User: The target is a Single Cache domain-containing protein from Oxalobacteraceae.

Target sequence: MKRLMPWMLAMVLGSVTMLAGAQDYERGTADEAVALVKKAIAYYKQHGRDKVAAEVNLRTPLLREKDLYVFIMPLDEGPVIAHGGNAKLVGKRLYDLRDVDGVGFMQKFRDVANSKDGKGWVDYRWPNSLSGKIEPKSTYVERVGDLYFASGIYKPVR

Starting minibinder: QEEIEIILAQREGNVLFVIVKYNGISYVFFIPDDDDDDDDDDDDDEELKKKAYKFAEEYYRSRQ

A model of the two together, with the target as the first chain:
């Protein structure tokens, strides 16, 4: 007989106890996410790829706002260039990544970057380290040359 | 039948951030894990991947 109850309880309680970081964080807004992306792009144009990637990967205050972070991807199917939410993703080829609902959100980012406007929003589900849950997220994407820059917001659960 | 590969398993407090490749497609999960015995530091990357693999086996089996 399997001991499912402790494992199931741990899953549920684990979600609740993720609030152990009696954390006091502010959620960024859509306008703030767009502004952060444009700030990263301006920095990239001024200082080049290596410097903007370093600012993002080191999570410096320059490219952070509230719970927002930036990530930078190539337009081709190359590896992650920079990720302010999780630096261990850098160097991984994640273009086939899907969320828990099977949404190929990485491909949708590239579709937006390749669109007529070269910018827009993608909805998907992503882990929120501050809540310990997978939550609905909307990410703003903007293309610059052979890269795109992105930042997303966690939407209220309804 | 099923092929499960753990691409990344990383502790974030009481949860594991995990990327699983299942039959050629990669998926992201947060897995609850509040076992305090082995935390903090040194990663036991192999141990985190074992925990992630066990979760993935149960997860994909229950969907079939």
């Amino acid at each position: 007989m399997k001991r499912l109850m402790p494992w199931m309880l741990a899953m549920v309680l684990g979600s609740v106890t993720m609030l152990a970081g009696a954390q006091d964080y502010e959620r960024g807004t859509a306008d703030e996410a767009v502004a952060l992306v444009k700030k990263a792009i301006a920095y990239y144009k001024q200082h080049g790829r290596d410097k903007v990637a370093a600012e993002v990967n080191l999570r410096t205050p320059l490219l952070r706002e509230k719970d927002l972070y930036v990530f930078i991807m190539p337009l081709d199917e190359g590896p992650v260039i920079a990720h302010g939410g999780n630096a261990k993703l850098v160097g991984k080829r994640l273009y086939d990544l899907r969320d828990v609902d099977g949404v190929g959100f990485m491909q949708k980012f590239r579709d937006v970057a390749n669109s007529k406007d070269g910018k827009g929003w993608v909805d998907y589900r992503w882990p929120n380290s501050l809540s310990g849950k997978i939550e609905p997220k909307s990410t703003y994407v903007e293309r610059v040359g052979d890269l795109y820059f992105a930042s997303g917001i966690y939407k209220p659960v309804r | 039948q099923e092929e499960i590969e753990i691409i990344l398993a990383q502790r974030e407090g009481n949860v594991l951030f995990v990327i699983v490749k299942y039959n050629g497609i990669s998926y992201v999960f947060f897995i609850p894990d509040d076992d305090d015995d082995d935390d903090d530091d040194d990663d036991d990357d192999e141990e985190l991947k074992k925990k992630a693999y066990k979760f993935a086996e149960e997860y994909y089996r229950s969907r079939q």

All structures and binding outcomes here are predictions from modelled complexes, not measurements.

What does L8F+F17Y+L48I do to the binder?

Reply: Predicted binding is weaker, so the starting design remains the parent sequence, on which variants are built. There, binder L8 rests against target K88 and K92, binder F17 against target L89, W126 and P127, and binder L48 has no consistent contact. The variant cannot be placed reliably, leaving the cause open.

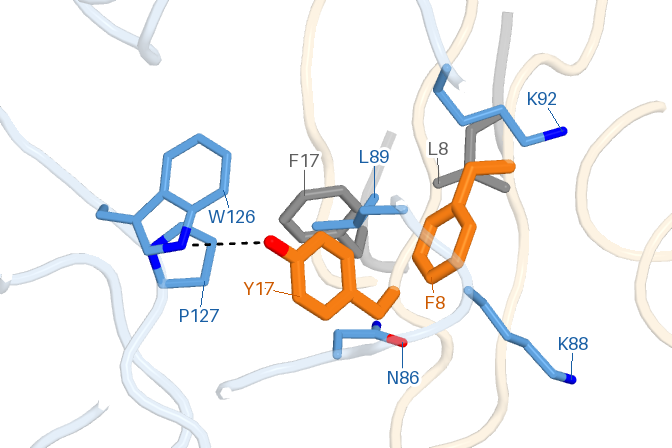
F17Y and L8F near target K88, L89 and W126, with old side chains gray, new ones orange and target residues blue. These views use one predicted model apiece and draw its polar contacts as dashes; the description keeps to bonds found in a majority of the models.

User: What about L8M+Q10R+E12D?

Reply: The modelled interaction gets weaker. Besides altering binder L8, this replaces Q10 and E12, which hydrogen-bond to target N86 and S129, respectively. The new contacts are uncertain, but arginine may be repelled by target K88, which the glutamine lies against.

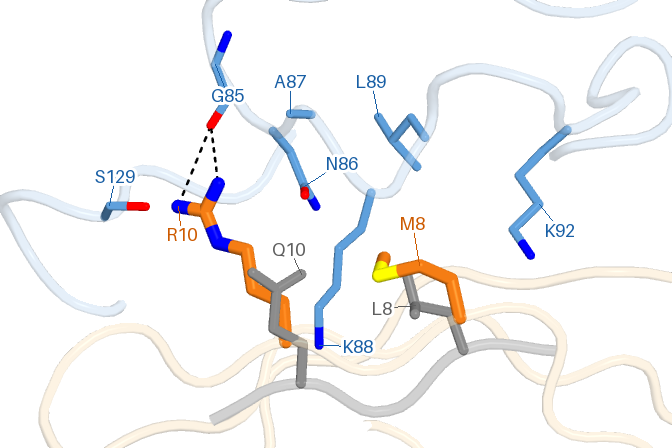
Q10R and L8M with target N86, K88 and K92.

User: And I25R+F30S+P32W?

Reply: It is computed to be unfavorable. In the parent sequence, binder I25 touches target R98, binder F30 covers target P127 to S129 and G132 to I134, and binder P32 only grazes the target. Serine would cover less than phenylalanine, but no dependable complex emerges to show whether that matters.

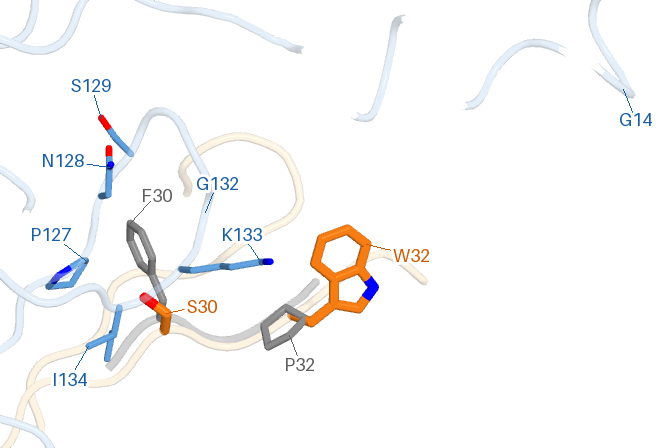
F30S and P32W with target G14, P127 and I134.

User: How does R61W fare?

Reply: Predicted affinity is about the same, and the mutation is not kept. Neither side chain makes a lasting target contact from this position on the binder's helix.

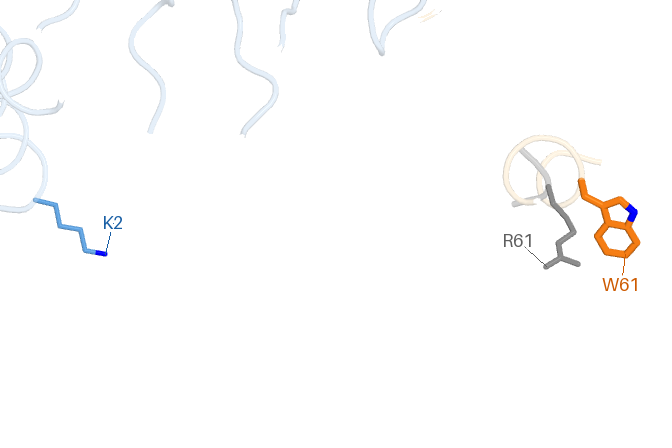
R61W with target K2.

User: What happens with L8F+Q10E+E12A?

Reply: Predicted affinity decreases. On the binder's first strand, alanine cannot keep E12's side-chain hydrogen bond to target S129, and both residues lying against target K88 change. Glutamate might seem suited to that lysine, but the variant's position is too uncertain to show any pairing.

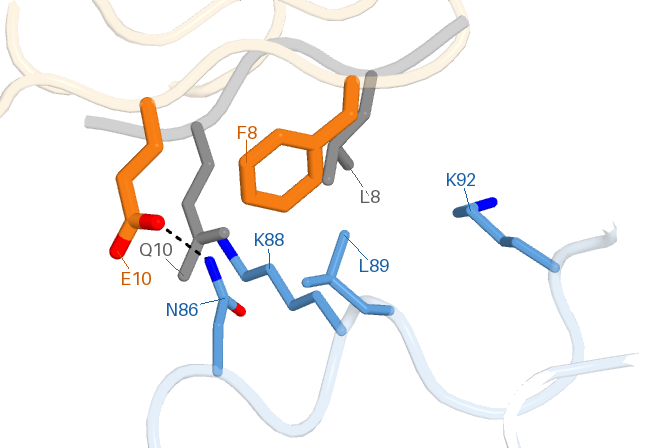
L8F and Q10E with target N86, K88 and K92.

User: And I7E+Q10H+F29L?

Reply: This is predicted to be harmless, though not enough of a gain to keep. Binder H10 stays against target K88 but loses the hydrogen bond to target N86, which binder E12 picks up, perhaps compensating. Binder positions 7 and 29 remain marginal contacts. Elsewhere, binder V28 gains target L97, while binder L8 leaves target K92 and binder S26 loses its hydrogen bond to target D96.

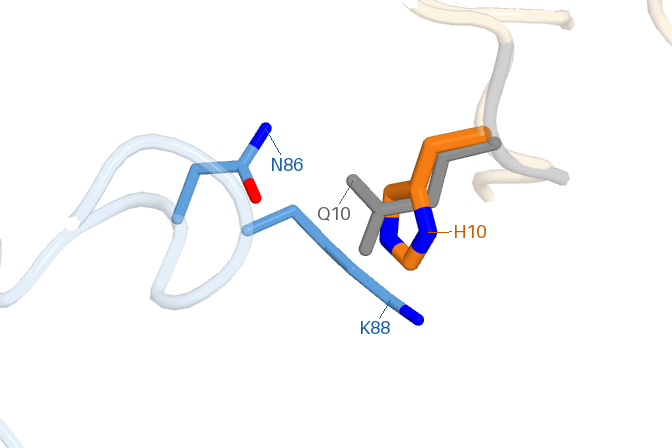
Q10H with target N86 and K88.

User: What does I19D do?

Reply: It is predicted to be harmful. I19, on the binder's second strand, sits against target L94. The variant's arrangement is unresolved, but a charged aspartate probably suits that hydrophobic spot poorly and may also destabilize the strand.

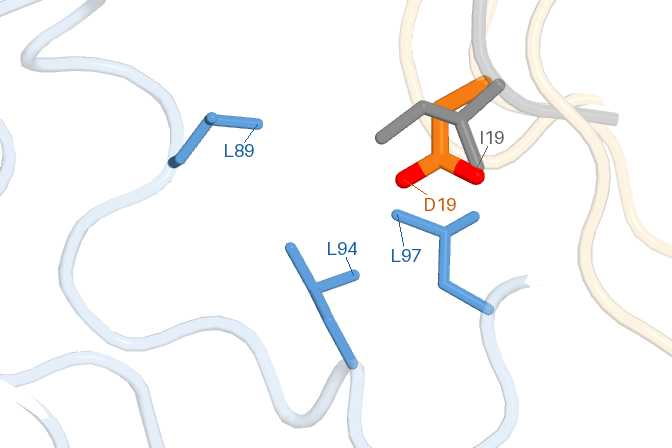
I19D laid onto the parent sequence's pose, with target L89, L94 and L97.

User: How about E12Y+F17K+I25Y?

Reply: Predicted binding is far weaker. The replaced binder residues contact target S129, the L89/W126/P127 patch and R98, respectively. Putting lysine against that nonpolar patch is a plausible cost, although no mutation is isolated and the new geometry is unreliable.

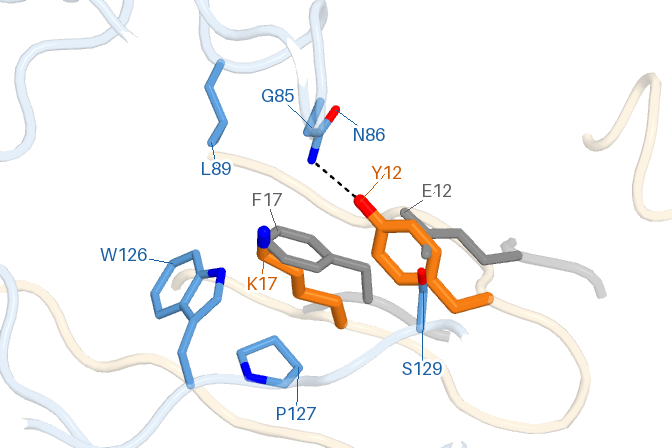
F17K and E12Y with target L89, W126, P127 and S129.

User: And L8F+I25R+F55N?

Reply: The modelled interaction gets weaker. Along with binder L8, this changes I25, beside target R98, and F55, which touches target W7 from the binder's helix. Arginine beside arginine, or the loss of an aromatic contact, could hurt, but without a trustworthy complex both remain guesses.

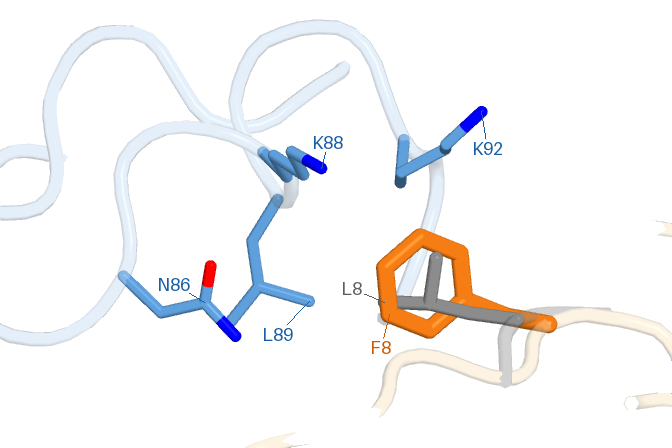
L8F with target K88, L89 and K92.

User: What comes of Q10K+S26Y+F30I?

Reply: Predicted affinity decreases sharply. In the parent sequence, binder S26 hydrogen-bonds to target D96, touches target L97 and pairs backbone to backbone with target R98. Tyrosine may be too bulky there, while binder K10 could repel target K88, and F30I removes a broad ring contact. With no clear placement, these effects cannot be separated.

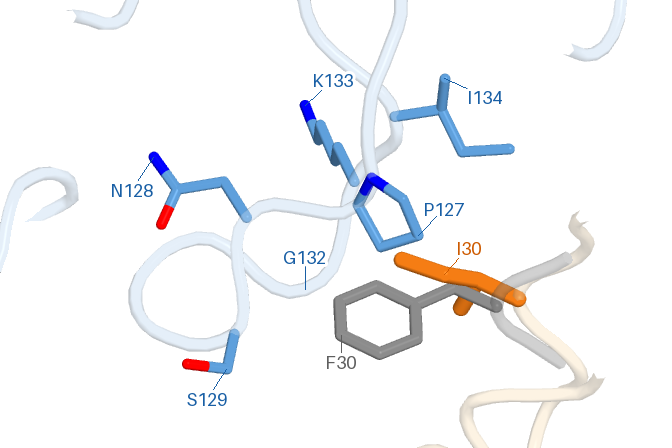
F30I with target P127, N128, K133 and I134.

User: What about Q10Y?

Reply: Predicted binding is essentially unchanged, so the parent sequence stays. Binder Y10 leans on target K88 without the hydrogen bond to target N86, and binder L8 loses target K92. As with histidine, the glutamine's hydrogen bond appears dispensable.

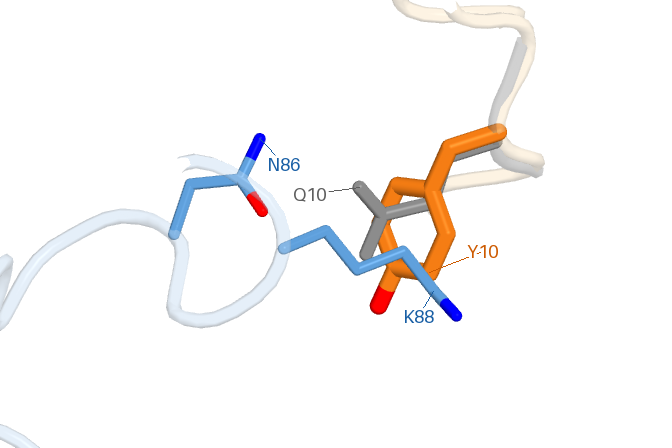
Q10Y with target N86 and K88.

User: And L8I+V15L+V28E?

Reply: The combination is computed to be unfavorable. Binder V15 is peripheral, whereas binder V28 shares a backbone hydrogen bond with target R98 and nestles against target W126 and P127. Burying glutamate there may be costly, but the binding mode is unclear and L8I could also contribute.

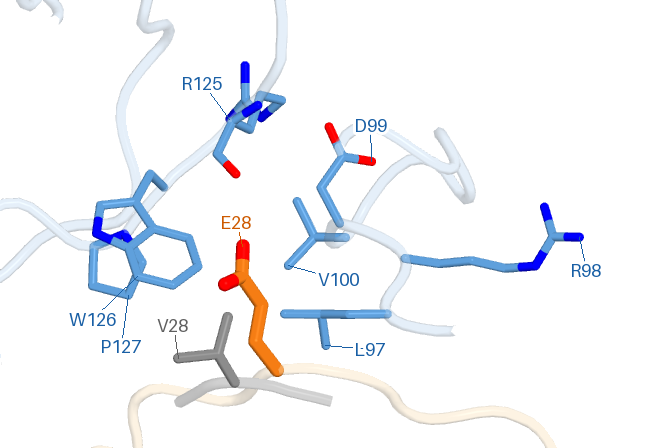
V28E with target R98, D99, W126 and P127.

User: How does L8I+I19L+R61Q do?

Reply: Predicted binding is weaker. Binder R61 has no regular contact and tolerates tryptophan, so suspicion falls on L8, against target K88 and K92, and I19, against target L94. Side-chain shape may matter even when hydrophobicity is preserved, though no reliable structure confirms this.

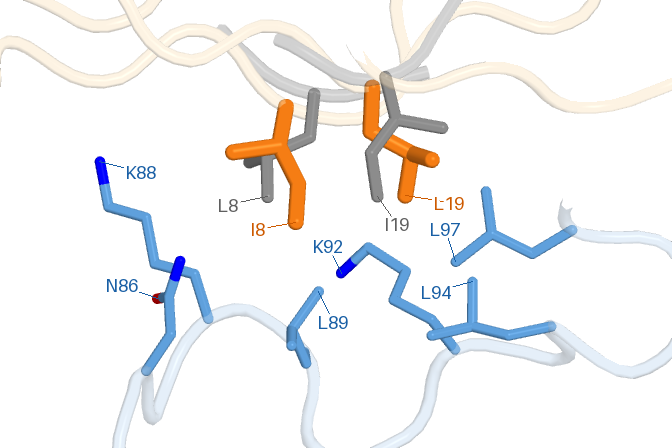
L8I and I19L with target K88, K92, L94 and L97.

User: What does Y27R do?

Reply: Predicted affinity increases, and this variant becomes the parent sequence. On the binder's third strand, tyrosine rests against target R98, whereas arginine hydrogen-bonds to the backbone of target D99. Its positive charge may also suit this aspartate-rich loop. Binder K21 gains a salt bridge with target D96, and binder V28 gains target L97 but loses its backbone bond to target R98. Binder I19 also leaves target L94.

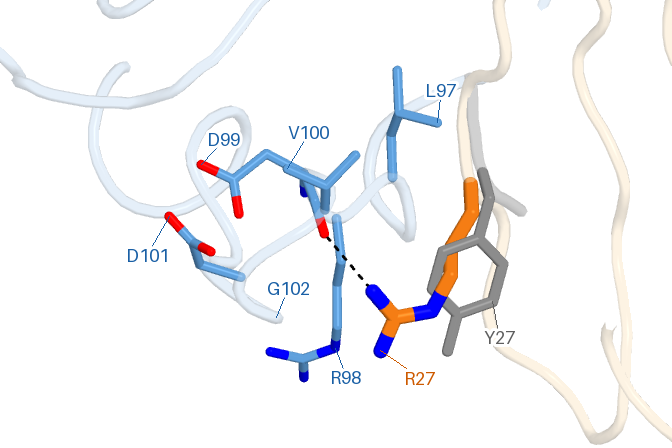
Y27R with target R98, D99, V100 and D101.

User: And E2D?

Reply: It is computed to be neutral and is not carried forward. Neither acid engages the target from this binder loop. Binder S26 gains a backbone bond to target D96 and binder F30 a contact with target I134, without evident benefit.

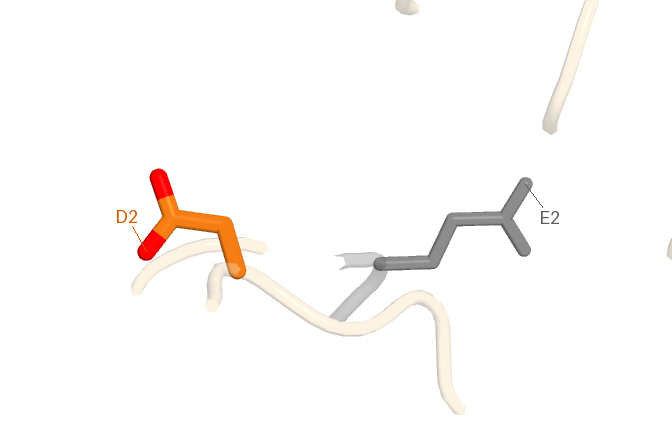
E2D with the old binder laid onto the new pose and no target residue close enough to draw.

User: What about E12L+S26T+F30D?

Reply: The modelled interaction gets stronger, and all three mutations join Y27R in the parent sequence. At binder position 12, a hydrogen bond to target S129 gives way to nonpolar contact with target P127. Binder T26 keeps serine's bonds to target D96 and R98, and threonine generally favors strands. Binder D30 touches target I134, giving up phenylalanine's wider coverage.

Elsewhere, binder I19 meets target L94 and L97, and binder R27 meets target R98. The binder's K21 salt bridge disappears, as do its F17 contact with target L89 and its I25 contact with target R98. Rearranged hydrophobic packing may explain the gain, but no single mutation can be credited.

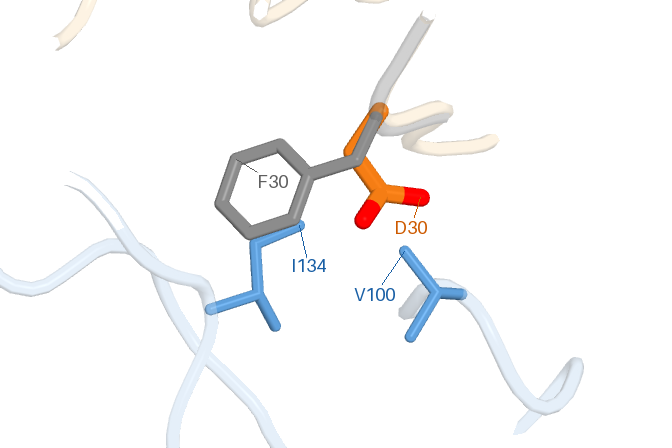
F30D with target V100 and I134, the old binder laid onto the new pose.

User: And Q1S+V28A+A56M?

Reply: This is predicted to be helpful and becomes the parent sequence. Binder positions 1 and 56 have no persistent target contact before or after. Binder A28 keeps the backbone bond to target R98 and the contact with target D99, shedding valine's contacts with target L97 and V100. Binder L12 now also reaches target G132, K133 and I134. The smaller alanine may let the sheet settle closer, though the other mutations could contribute.

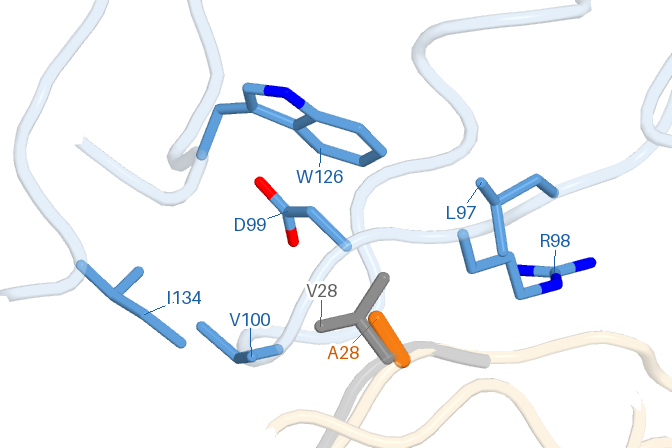
V28A with target L97, R98, D99 and V100.

User: Which design is best overall, and what does this target want?

Reply: The best carries Q1S+E12L+S26T+Y27R+V28A+F30D+A56M, with far stronger predicted binding than the start and a confidently modelled interface.

Its sequence: SEEIEIILAQRLGNVLFVIVKYNGITRAFDIPDDDDDDDDDDDDDEELKKKAYKFMEEYYRSRQ

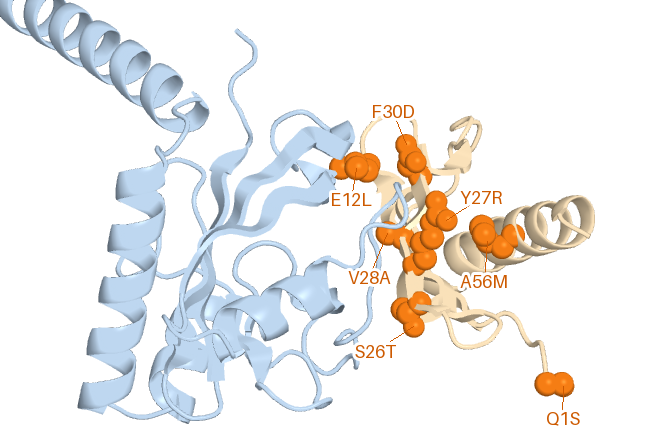
The final complex, with the target pale blue, the binder pale orange and side chains that differ from the start as orange spheres.

The predictions favor a binder strand that pairs with the target backbone at R98. On it, they favor a small hydroxyl side chain at 26 for target D96, arginine at 27 to reach the loop backbone, finally at target V100, and a small nonpolar residue at 28. Only the arginine's benefit is isolated.

They also favor hydrophobic binder residues alongside: L12 against target P127 and I134, F17 against target W126 and P127, and I19 against target L94 and L97. Target K88 is met by binder L8, Q10 and a salt bridge from D45. Binder position 10 tolerates histidine or tyrosine, and position 30 need not be aromatic.

The clearest thing to avoid in the binder is aspartate at 19. Lysine at 17, tyrosine at 26, glutamate at 28, positive charge at 10 and replacements for L8 or I25 also accompany weaker predicted binding, though only in combinations.